# Variants of a nanobody against Q6MZZ7

The target was the protein with UniProt accession Q6MZZ7.

Target sequence: TFKDETFPAADSSIGQKLLQEKRLSNVIWKRPQDLPGGPPHFILDDISRFDIQQGGAADCWFLAALGSLTQNPQYRQKILMVQSFSHQYAGIFRFRFWQCGQWVEVVIDDRLPVQGDKCLFVRPRHQNQEFWPCLLEKAYAKLLGSYSDLHYGFLEDALVDLTGGVITNIHLHSSPVDLVKAVKTATKAGSLITCATPSGPTDTAQAMENGLVSLHAYTVTGAEQIQYRRGWEEIISLWNPWGWGEAEWRGRWSDGSQEWEETCDPRKSQLHKKREDGEFWMSCQDFQQKFIAMFICSEI

Starting nanobody, numbered sequentially along the chain as the target is: QVQLVESGGGLVQPGGSLRLSCAASGFTSYPFRTYTLGWFRQAPGQGLEAVAAITDSGGRTYYADSVKGRFTISRDNSKNTLYLQMNSLRAEDTAVYYCAAHPAYATYYTDMYDYWGQGTLVTVSS

In silico complex, binder last:
């Protein structure tokens, strides 16, 4: 099986910032077939943002962009190509990123850093053994230099590196914007949409009592006007690349909230899917109050 | 409220160097180290241009192509200060330089920065 000598299964590929900050010891590197769970897959079923679960790197800026990219078939085909752990498998995987005006191929071996039997960074989907997100994160780490170089990057860079597109930025506190129209237009055009919360009390992302995470990037996944009582409310859906639990908003229109029980909108069951997968709805009012920035990345 | 004050501008010959400083104060909501900081410039008759940006404690940096390799952005979180080391200065670097701060995830787009200094003039001429 292939062994990449330019990004080896060694501490140099992790980088000193993460090794020191996390006080990592006993890090070993394993190929997916050597992890517990069963036969590994590159893609199992269809590609989905719910295949992504952020691990120990502070790379939500990249993973939020990736979450949005999964909804665009042309970009995900361009980035992921057709690869597997079975057909012509040699422990080698390749991905494409937009760099300096052109698509550049990044080649990696499939040795992933683990502690115990768990991936240290992006984790394969629980029980499915699906590895495209883990391998793509490794490829991006190789492009940037190390896993440590994934630490809190520029949101624009991830969006451009995945698409070659043009950024429209919206300051949510200072711009009057019709959020529902903007998100629906961008989604129909296949644009990537991410957003960010402001800083919290520390220089690291932290879950807050309201369920949002400070200093954190999210994928914008939709927006709607919904019937509520004798009028309409505007709501927006978001996905947290953490993937589980503390990743979900607890206020108005959150999973299981009174607003969902009270709405008579006929699309209720289509819009409200009660799963702990990091995706949730919130009112556009709360969104504009709690978030500070939204980015739309378009082809032209 | 957050206040930013630039210093270190002046007249310099082509090929020379200058170091700009930006002293920051007034952080009541969030610590200085959690802000993304940037240097922006505006030449006479021109729009505002991003020069460099830096995230947390020595994390990610951005540089405009026109200054890459010649300018270095850095920050000292213990002193609440942002720096721009400018080497190999050229006439086209003549501008008013502003420091700016943004309290959220990293960006180098001017529209996202909430807090701005008054600017310091850098003139590169013989």
């Amino acid at each position: 099986t292939f062994k990449d000598e330019t990004f080896p299964a060694a501490d140099s590929s992790i980088g000193q910032k993460l090794l020191q900050e996390k006080r990592l010891s006993n890090v070993i590197w394993k190929r997916p077939q050597d992890l517990p769970g069963g036969p590994p897959h590159f893609i199992l079923d269809d590609i989905s943002r719910f295949d992504i679960q952020q691990g120990g790197a502070a790379d939500c800026w990249f993973l939020a962009a990736l979450g949005s990219l999964t909804q665009n078939p042309q970009y995900r085909q361009k980035i992921l190509m057709v690869q597997s752990f079975s057909h012509q498998y040699a422990g080698i995987f390749r991905f494409r990123f937009w760099q300096c005006g052109q698509w550049v191929e990044v080649v990696i071996d499939d040795r992933l850093p683990v502690q115990g039997d768990k991936c240290l960074f992006v984790r394969p989907r629980h029980q499915n053994q699906e590895f495209w997100p883990c391998l793509l994160e490794k490829a991006y780490a190789k492009l940037l230099g190390s896993y440590s170089d994934l630490h809190y990057g520029f949101l624009e860079d991830a969006l451009v590196d995945l698409t070659g597109g043009v950024i429209t930025n919206i300051h949510l506190h200072s711009s009057p914007v019709d959020l529902v129209k903007a998100v629906k237009t961008a989604t129909k055009a296949g644009s990537l949409i991410t957003c960010a919360t402001p800083s919290g009390p520390t220089d690291t992302a932290q879950a807050m009592e309201n369920g949002l995470v400070s200093l954190h990037a999210y994928t914008v996944t939709g927006a709607e006007q919904i019937q509520y009582r004798r009028g309409w409310e505007e709501i927006i859906s978001l996905w947290n690349p953490w993937g589980w639990g503390e990743a979900e908003w607890r206020g108005r229109w959150s999973d299981g909230s009174q607003e969902w029980e009270e709405t008579c909108d006929p699309r209720k069951s289509q819009l409200h899917k009660k799963r702990e997968d990091g995706e949730f709805w919130m009112s556009c009012q709360d969104f504009q109050q709690k978030f500070i920035a939204m980015f739309i990345c378009s082809e032209i | 409220q957050v206040q930013l004050v630039e210093s270190g501008g002046g007249l310099v010959q082509p090929g020379g160097s200058l170091r700009l400083s930006c002293a920051a104060s007034g952080f009541t909501s969030y610590p200085f180290r959690t802000y993304t900081l940037g240097w922006f410039r505006q030449a006479p008759g021109q729009g505002l241009e991003a020069v460099a940006a830096i995230t947390d404690s020595g994390g990610r940096t951005y540089y405009a192509d026109s200054v890459k390799g010649r300018f270095t952005i850095s920050r000292d979180n213990s002193k609440n200060t942002l720096y721009l080391q400018m080497n190999s200065l050229r006439a086209e670097d003549t501008a008013v330089y502003y420091c700016a701060a943004h309290p959220a995830y990293a960006t180098y787009y001017t529209d996202m920065y909430d807090y701005w200094g008054q600017g310091t003039l850098v003139t590169v001429s013989s």

All structures, and all judgments of whether a change strengthened, weakened or preserved binding, were computed rather than measured.

Design 1. Let's talk about A104N, made with the starting nanobody as the template, meaning the best design so far. The binder's A104 sat in CDR3 and rested against the target's I292. The change was predicted to hurt binding, and the template stayed as it was. The variant could not be placed reliably on the target, so no new contacts could be assigned. One possibility is that the larger, polar asparagine fitted poorly where a methyl group had been.

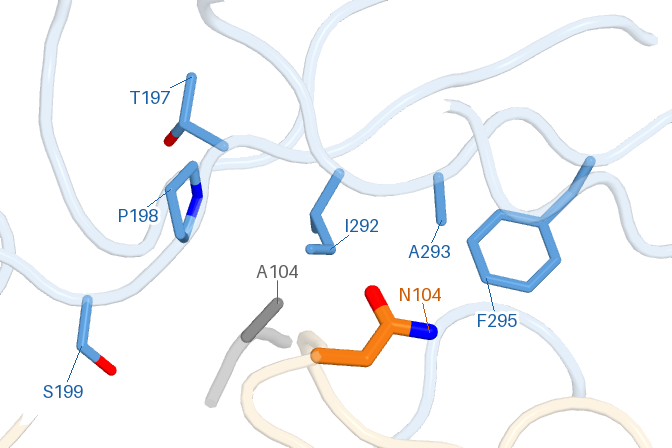
A104N with target residues T197, P198, S199 and I292, showing the old side chain in gray, the new one in orange and the target's residues in blue. These views use one predicted model apiece and draw its polar contacts as dashes; the discussion ignores those that don't recur across predictions.

Design 2. It was A104Q that came next, replacing the same alanine beside the target's I292 with a longer amide. The result was a looser predicted binder than the template, and it was set aside. Its position on the target was also uncertain. Glutamine has more reach and flexibility than asparagine, but that may be of little use where space is short.

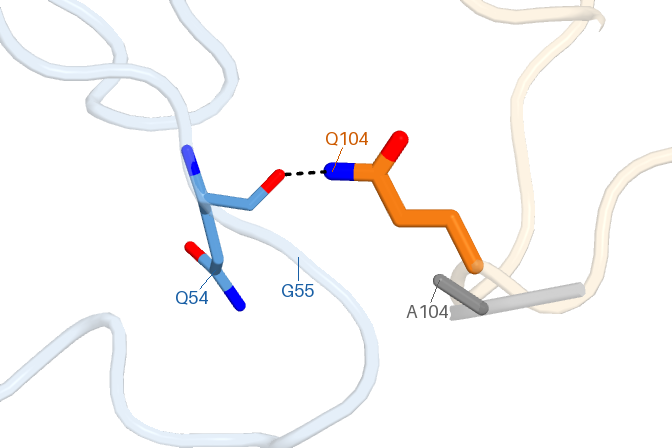
A104Q with target residues Q54 and G55, the old binder overlaid on the new pose.

Design 3. A104G removed the methyl group through which this CDR3 position met the target's I292. The computed verdict was greatly improved binding, and this design became the template. G104 only grazed the target's T197, P198, S199, L215 and I292, while the backbone of the binder's Y109 gained a hydrogen bond to the target's E156. Glycine takes up minimal room and allows backbone angles that other residues resist. Either property may have let the loop settle better against the target.

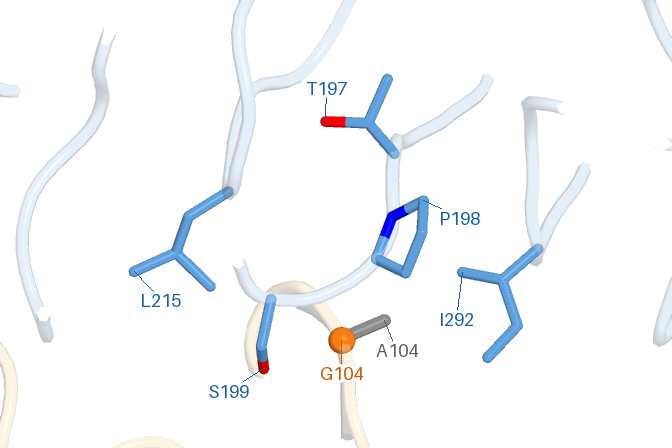
A104G with target residues T197, P198, S199, L215 and I292.

Design 4. T107V altered a CDR3 threonine that hydrogen-bonded to E156, on a target helix. In the prediction it seemed to hurt binding badly, and T107 was retained. No trustworthy arrangement of the complex emerged. Valine has nearly the shape of threonine but carries a methyl in place of the hydroxyl, so the likely cost was leaving the target's carboxylate facing a group that could not bond with it.

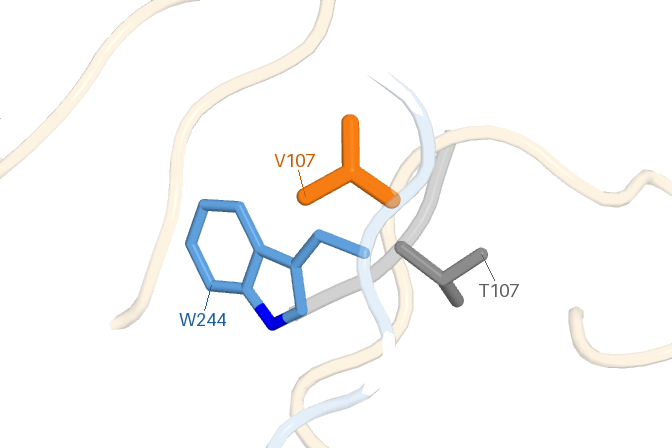
T107V with target residue W244, the old binder overlaid on the new pose.

Design 5. T55S trimmed a CDR2 threonine that lay against the target's F154. It made for a far worse predicted binder and was dropped. The variant's placement was too uncertain for its contacts to be read. Serine keeps the hydroxyl and loses the methyl, which suggests that this threonine mattered for its nonpolar contact with the aromatic ring, or for the way its branched shape steadied CDR2.

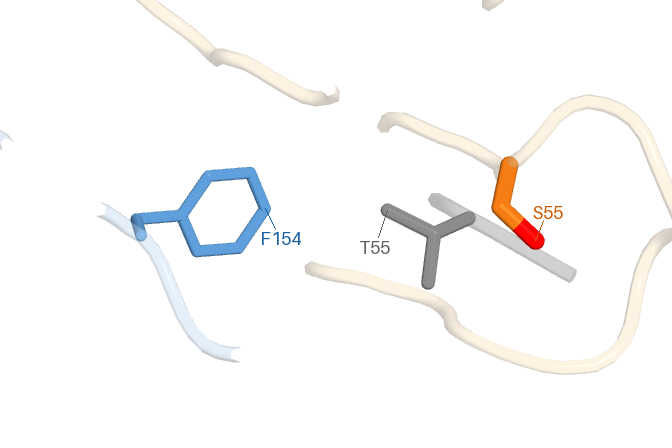
T55S with target residue F154.

Design 6. Consider D56R, which reversed the charge of a CDR2 aspartate lying close to the target's D203, itself negative. Predicted binding was about the same, so the template was kept. R56 lay against the target's Y152 and D203, forming a salt bridge with D203 and a hydrogen bond to its backbone. Elsewhere, gains included a hydrogen bond from the binder's S57 to the target's K17, but the binder's P103 and Y109 lost backbone hydrogen bonds to the target's S199 and E156, respectively. Those losses, or the cost of immobilizing a long side chain, may have offset the better charge pairing.

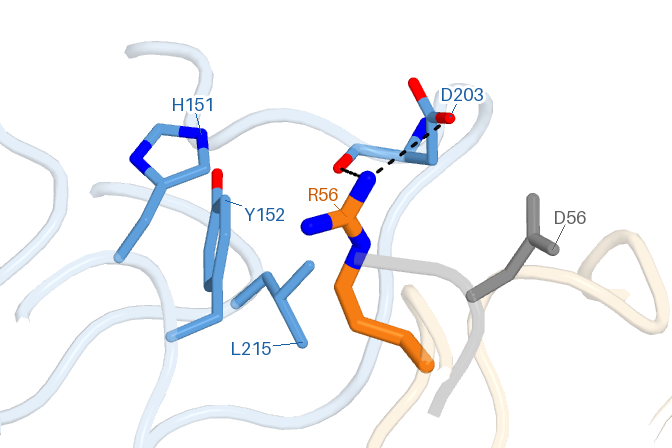
D56R with target residues H151, Y152, D203 and L215.

Design 7. It was P31L that was evaluated here, at a CDR1 proline in only faint contact with the target's G200 and P201. The variant was expected to bind far more loosely than the template and was not kept. It gave no dependable picture of the interface. Because proline restricts its own backbone, it may have held CDR1 in a useful shape even while touching very little.

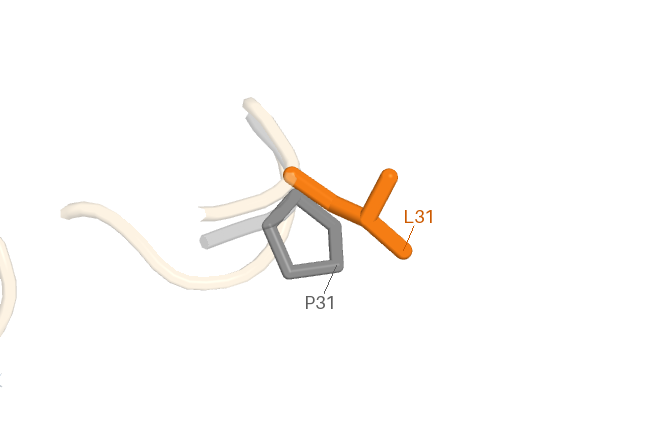
P31L with the old binder overlaid on the new pose and no target residue near enough to draw.

Design 8. G104M put a long, nonpolar side chain on the CDR3 glycine that skimmed the target's T197 to S199, L215 and I292. The verdict was sharply reduced predicted binding, and glycine stayed. No reliable bound arrangement was found. Together with the amide variants, this suggested that the difficulty at position 104 was size or backbone geometry more than polarity.

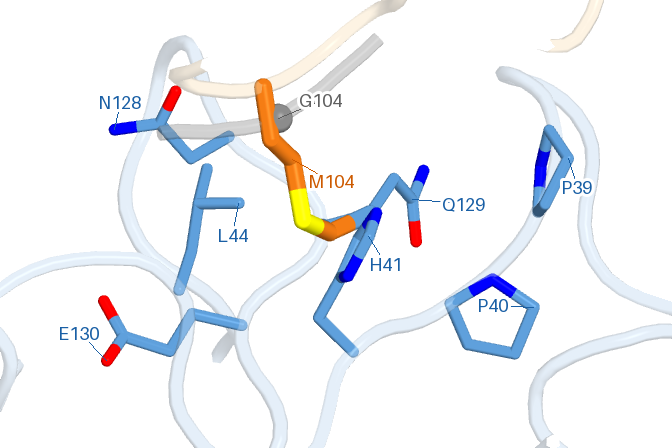
G104M with target residues including P39, P40, H41 and Q129, the old binder overlaid on the new pose.

Design 9. D56H returned to the CDR2 aspartate that faced a like charge on the target's D203. The change seemed to help predicted binding a great deal, and it joined A104G in the template. H56 nestled against the target's Y152, D203 and L215 and hydrogen-bonded to the backbone of D203. The binder's R60 also gained a salt bridge with the target's D157. Arginine had removed the same repulsion without a net benefit, so charge relief alone was an incomplete explanation. The compact ring probably fitted this partly nonpolar site better, with less disturbance to CDR3.

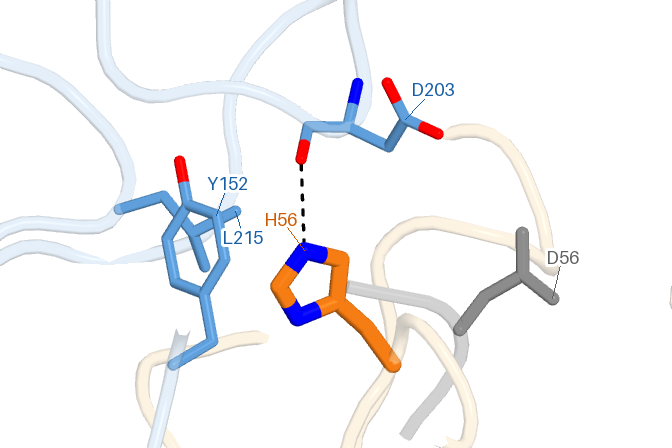
D56H with target residues Y152, D203 and L215.

Design 10. T34Q lengthened a CDR1 residue that hydrogen-bonded to the target's S199 through both backbone and side chain, and leaned on T202 and D203. Against the target, this made for a worse modelled binder, and T34 remained. Q34 kept the backbone bond and the packing, but traded the side-chain bond to S199 for bonds to the backbone of the target's G200 and T202. The binder's Y30 and Y105 gained hydrogen bonds, while its G104 and D111 lost theirs to the target's S199 and N169, and its R33 stopped packing against the target's D203. The short hydroxyl may have anchored this target loop in a way that the new bonds could not replace.

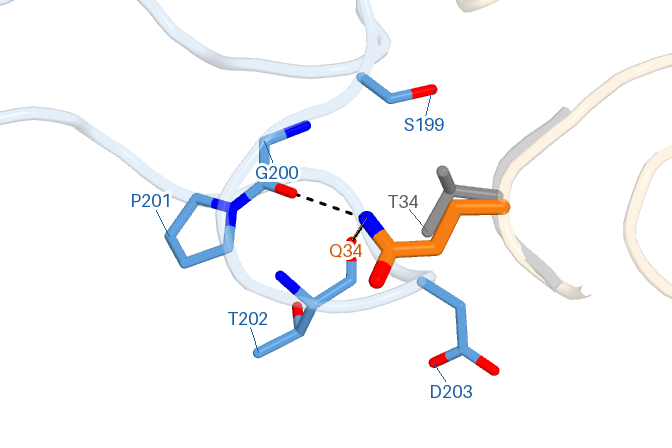
T34Q with target residues S199, G200, P201, T202 and D203.

Design 11. Let's turn to A106G, at a CDR3 alanine that touched the target's F154 and shared a backbone-to-backbone hydrogen bond with L155. It was predicted to help binding and was carried forward alongside A104G and D56H. G106 gave up the F154 contact but kept the bond to L155, and the neighboring binder residue Y105 gained a hydrogen bond to the backbone of the target's A58. Extra backbone freedom plausibly let that tyrosine seat itself better, outweighing the lost packing.

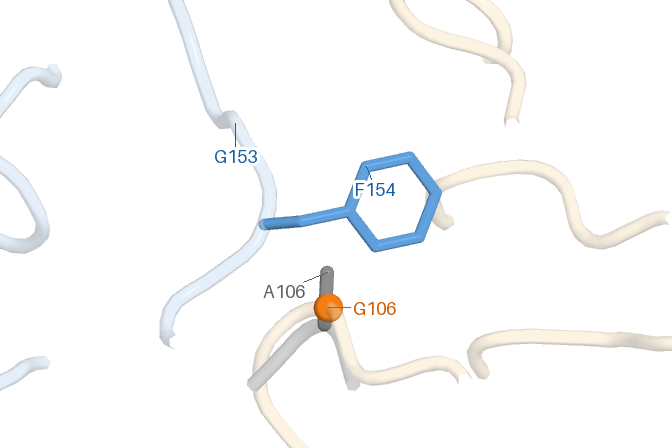
A106G with target residues G153 and F154.

Design 12. It was G104N that was tested on this new template, in which the backbone of G104 hydrogen-bonded to the target's S199. The result was a looser predicted binder, and it was set aside. N104 kept that bond, added one to the backbone of the target's T197 and pressed against L155. The binder's Y30 and Y105 gained packing, but its R33, T34 and H56 lost their packing against the target's D203, T202 and L215, respectively. Making room for a side chain here appeared to cost contacts in both of the other CDRs.

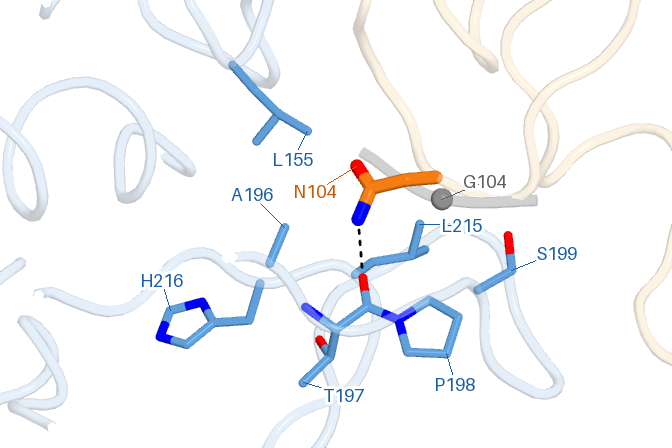
G104N with target residues including L155, T197, S199 and L215.

Design 13. D114S shortened and neutralized a CDR3 aspartate that both touched and hydrogen-bonded to H171, on a target strand. The computed verdict was essentially unchanged binding, so the template kept D114. S114 preserved the hydrogen bond without the packing, and the binder's Y30 picked up contact with the target's P198. A small hydrogen-bonding group seemed sufficient here, with no evident need for a negative charge.

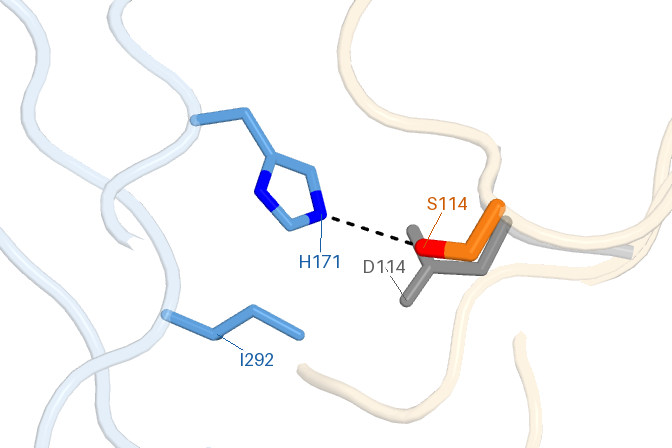
D114S with target residues H171 and I292.

Design 14. T34Q was tried again, now with G106 in the template, where T34 still bonded to the target's S199 and rested on T202 and D203. It seemed to hurt predicted binding here too and was not adopted. Q34 again exchanged the side-chain bond to S199 for bonds to the backbone of the target's G200 and T202. The binder's R33 swapped packing for a salt bridge with the target's D203, and its Y30 gained a bond to the S199 backbone. However, the binder's P31 lost its packing against the target's P201, and its P103 lost a bond to S199. The repeated result supported the inference that threonine suited the geometry around S199 better.

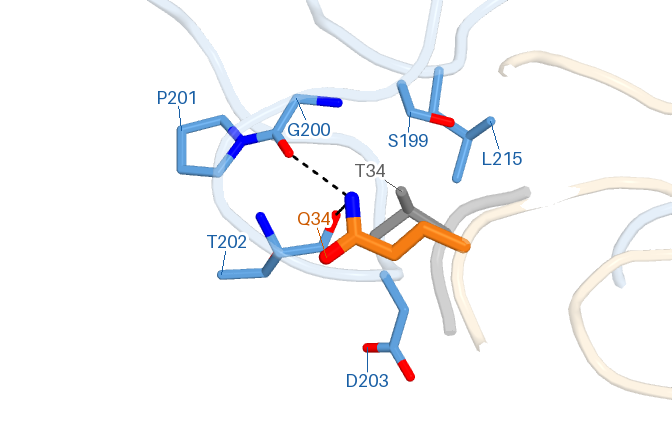
T34Q with target residues S199 through D203 and L215.

The best of the series was design 11, which carried D56H, A104G and A106G. It was predicted to bind far better than the starting nanobody, and its interface was modelled with confidence.

Final sequence: QVQLVESGGGLVQPGGSLRLSCAASGFTSYPFRTYTLGWFRQAPGQGLEAVAAITHSGGRTYYADSVKGRFTISRDNSKNTLYLQMNSLRAEDTAVYYCAAHPGYGTYYTDMYDYWGQGTLVTVSS

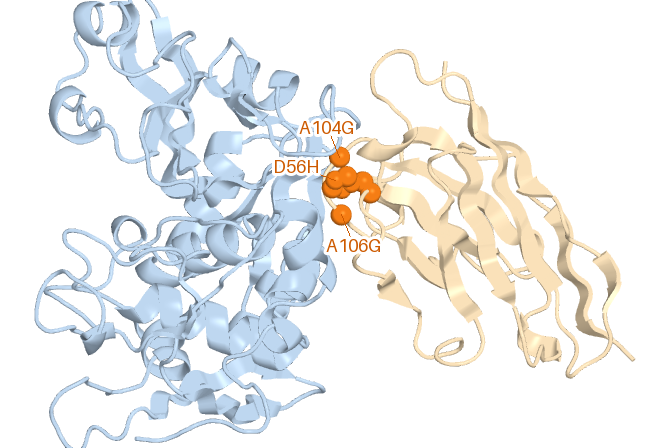
The whole final complex, with the target in pale blue, the binder in pale orange and the side chains that differ from the start as orange spheres.

For this target, the predictions favored a close-fitting CDR3 built around the binder's Y105, which lay among the target's C60, W61, Y152, L155, L215 and H216. Glycine was preferred on both sides of it, at 104 and 106, along with a hydroxyl at 107 to meet the target's E156. The binder's Y108, Y109 and M112 extended the interface over the target's E156 and D157 and the strand from I167 to H171, although these residues, like Y105, were never varied. At binder position 114, either aspartate or serine served.

In the other loops, the predictions favored threonine at 55 against the target's F154, histidine at 56 among the target's Y152, D203 and L215, proline at 31, and threonine at 34 to bond with the target's S199. They argued against adding bulk at 104, lengthening 34 to glutamine, replacing P31 with leucine, or removing the methyl of T55 or the hydroxyl of T107. They also gave no net reward for a new salt bridge or hydrogen bond when it came with lost contacts elsewhere in the binder's loops.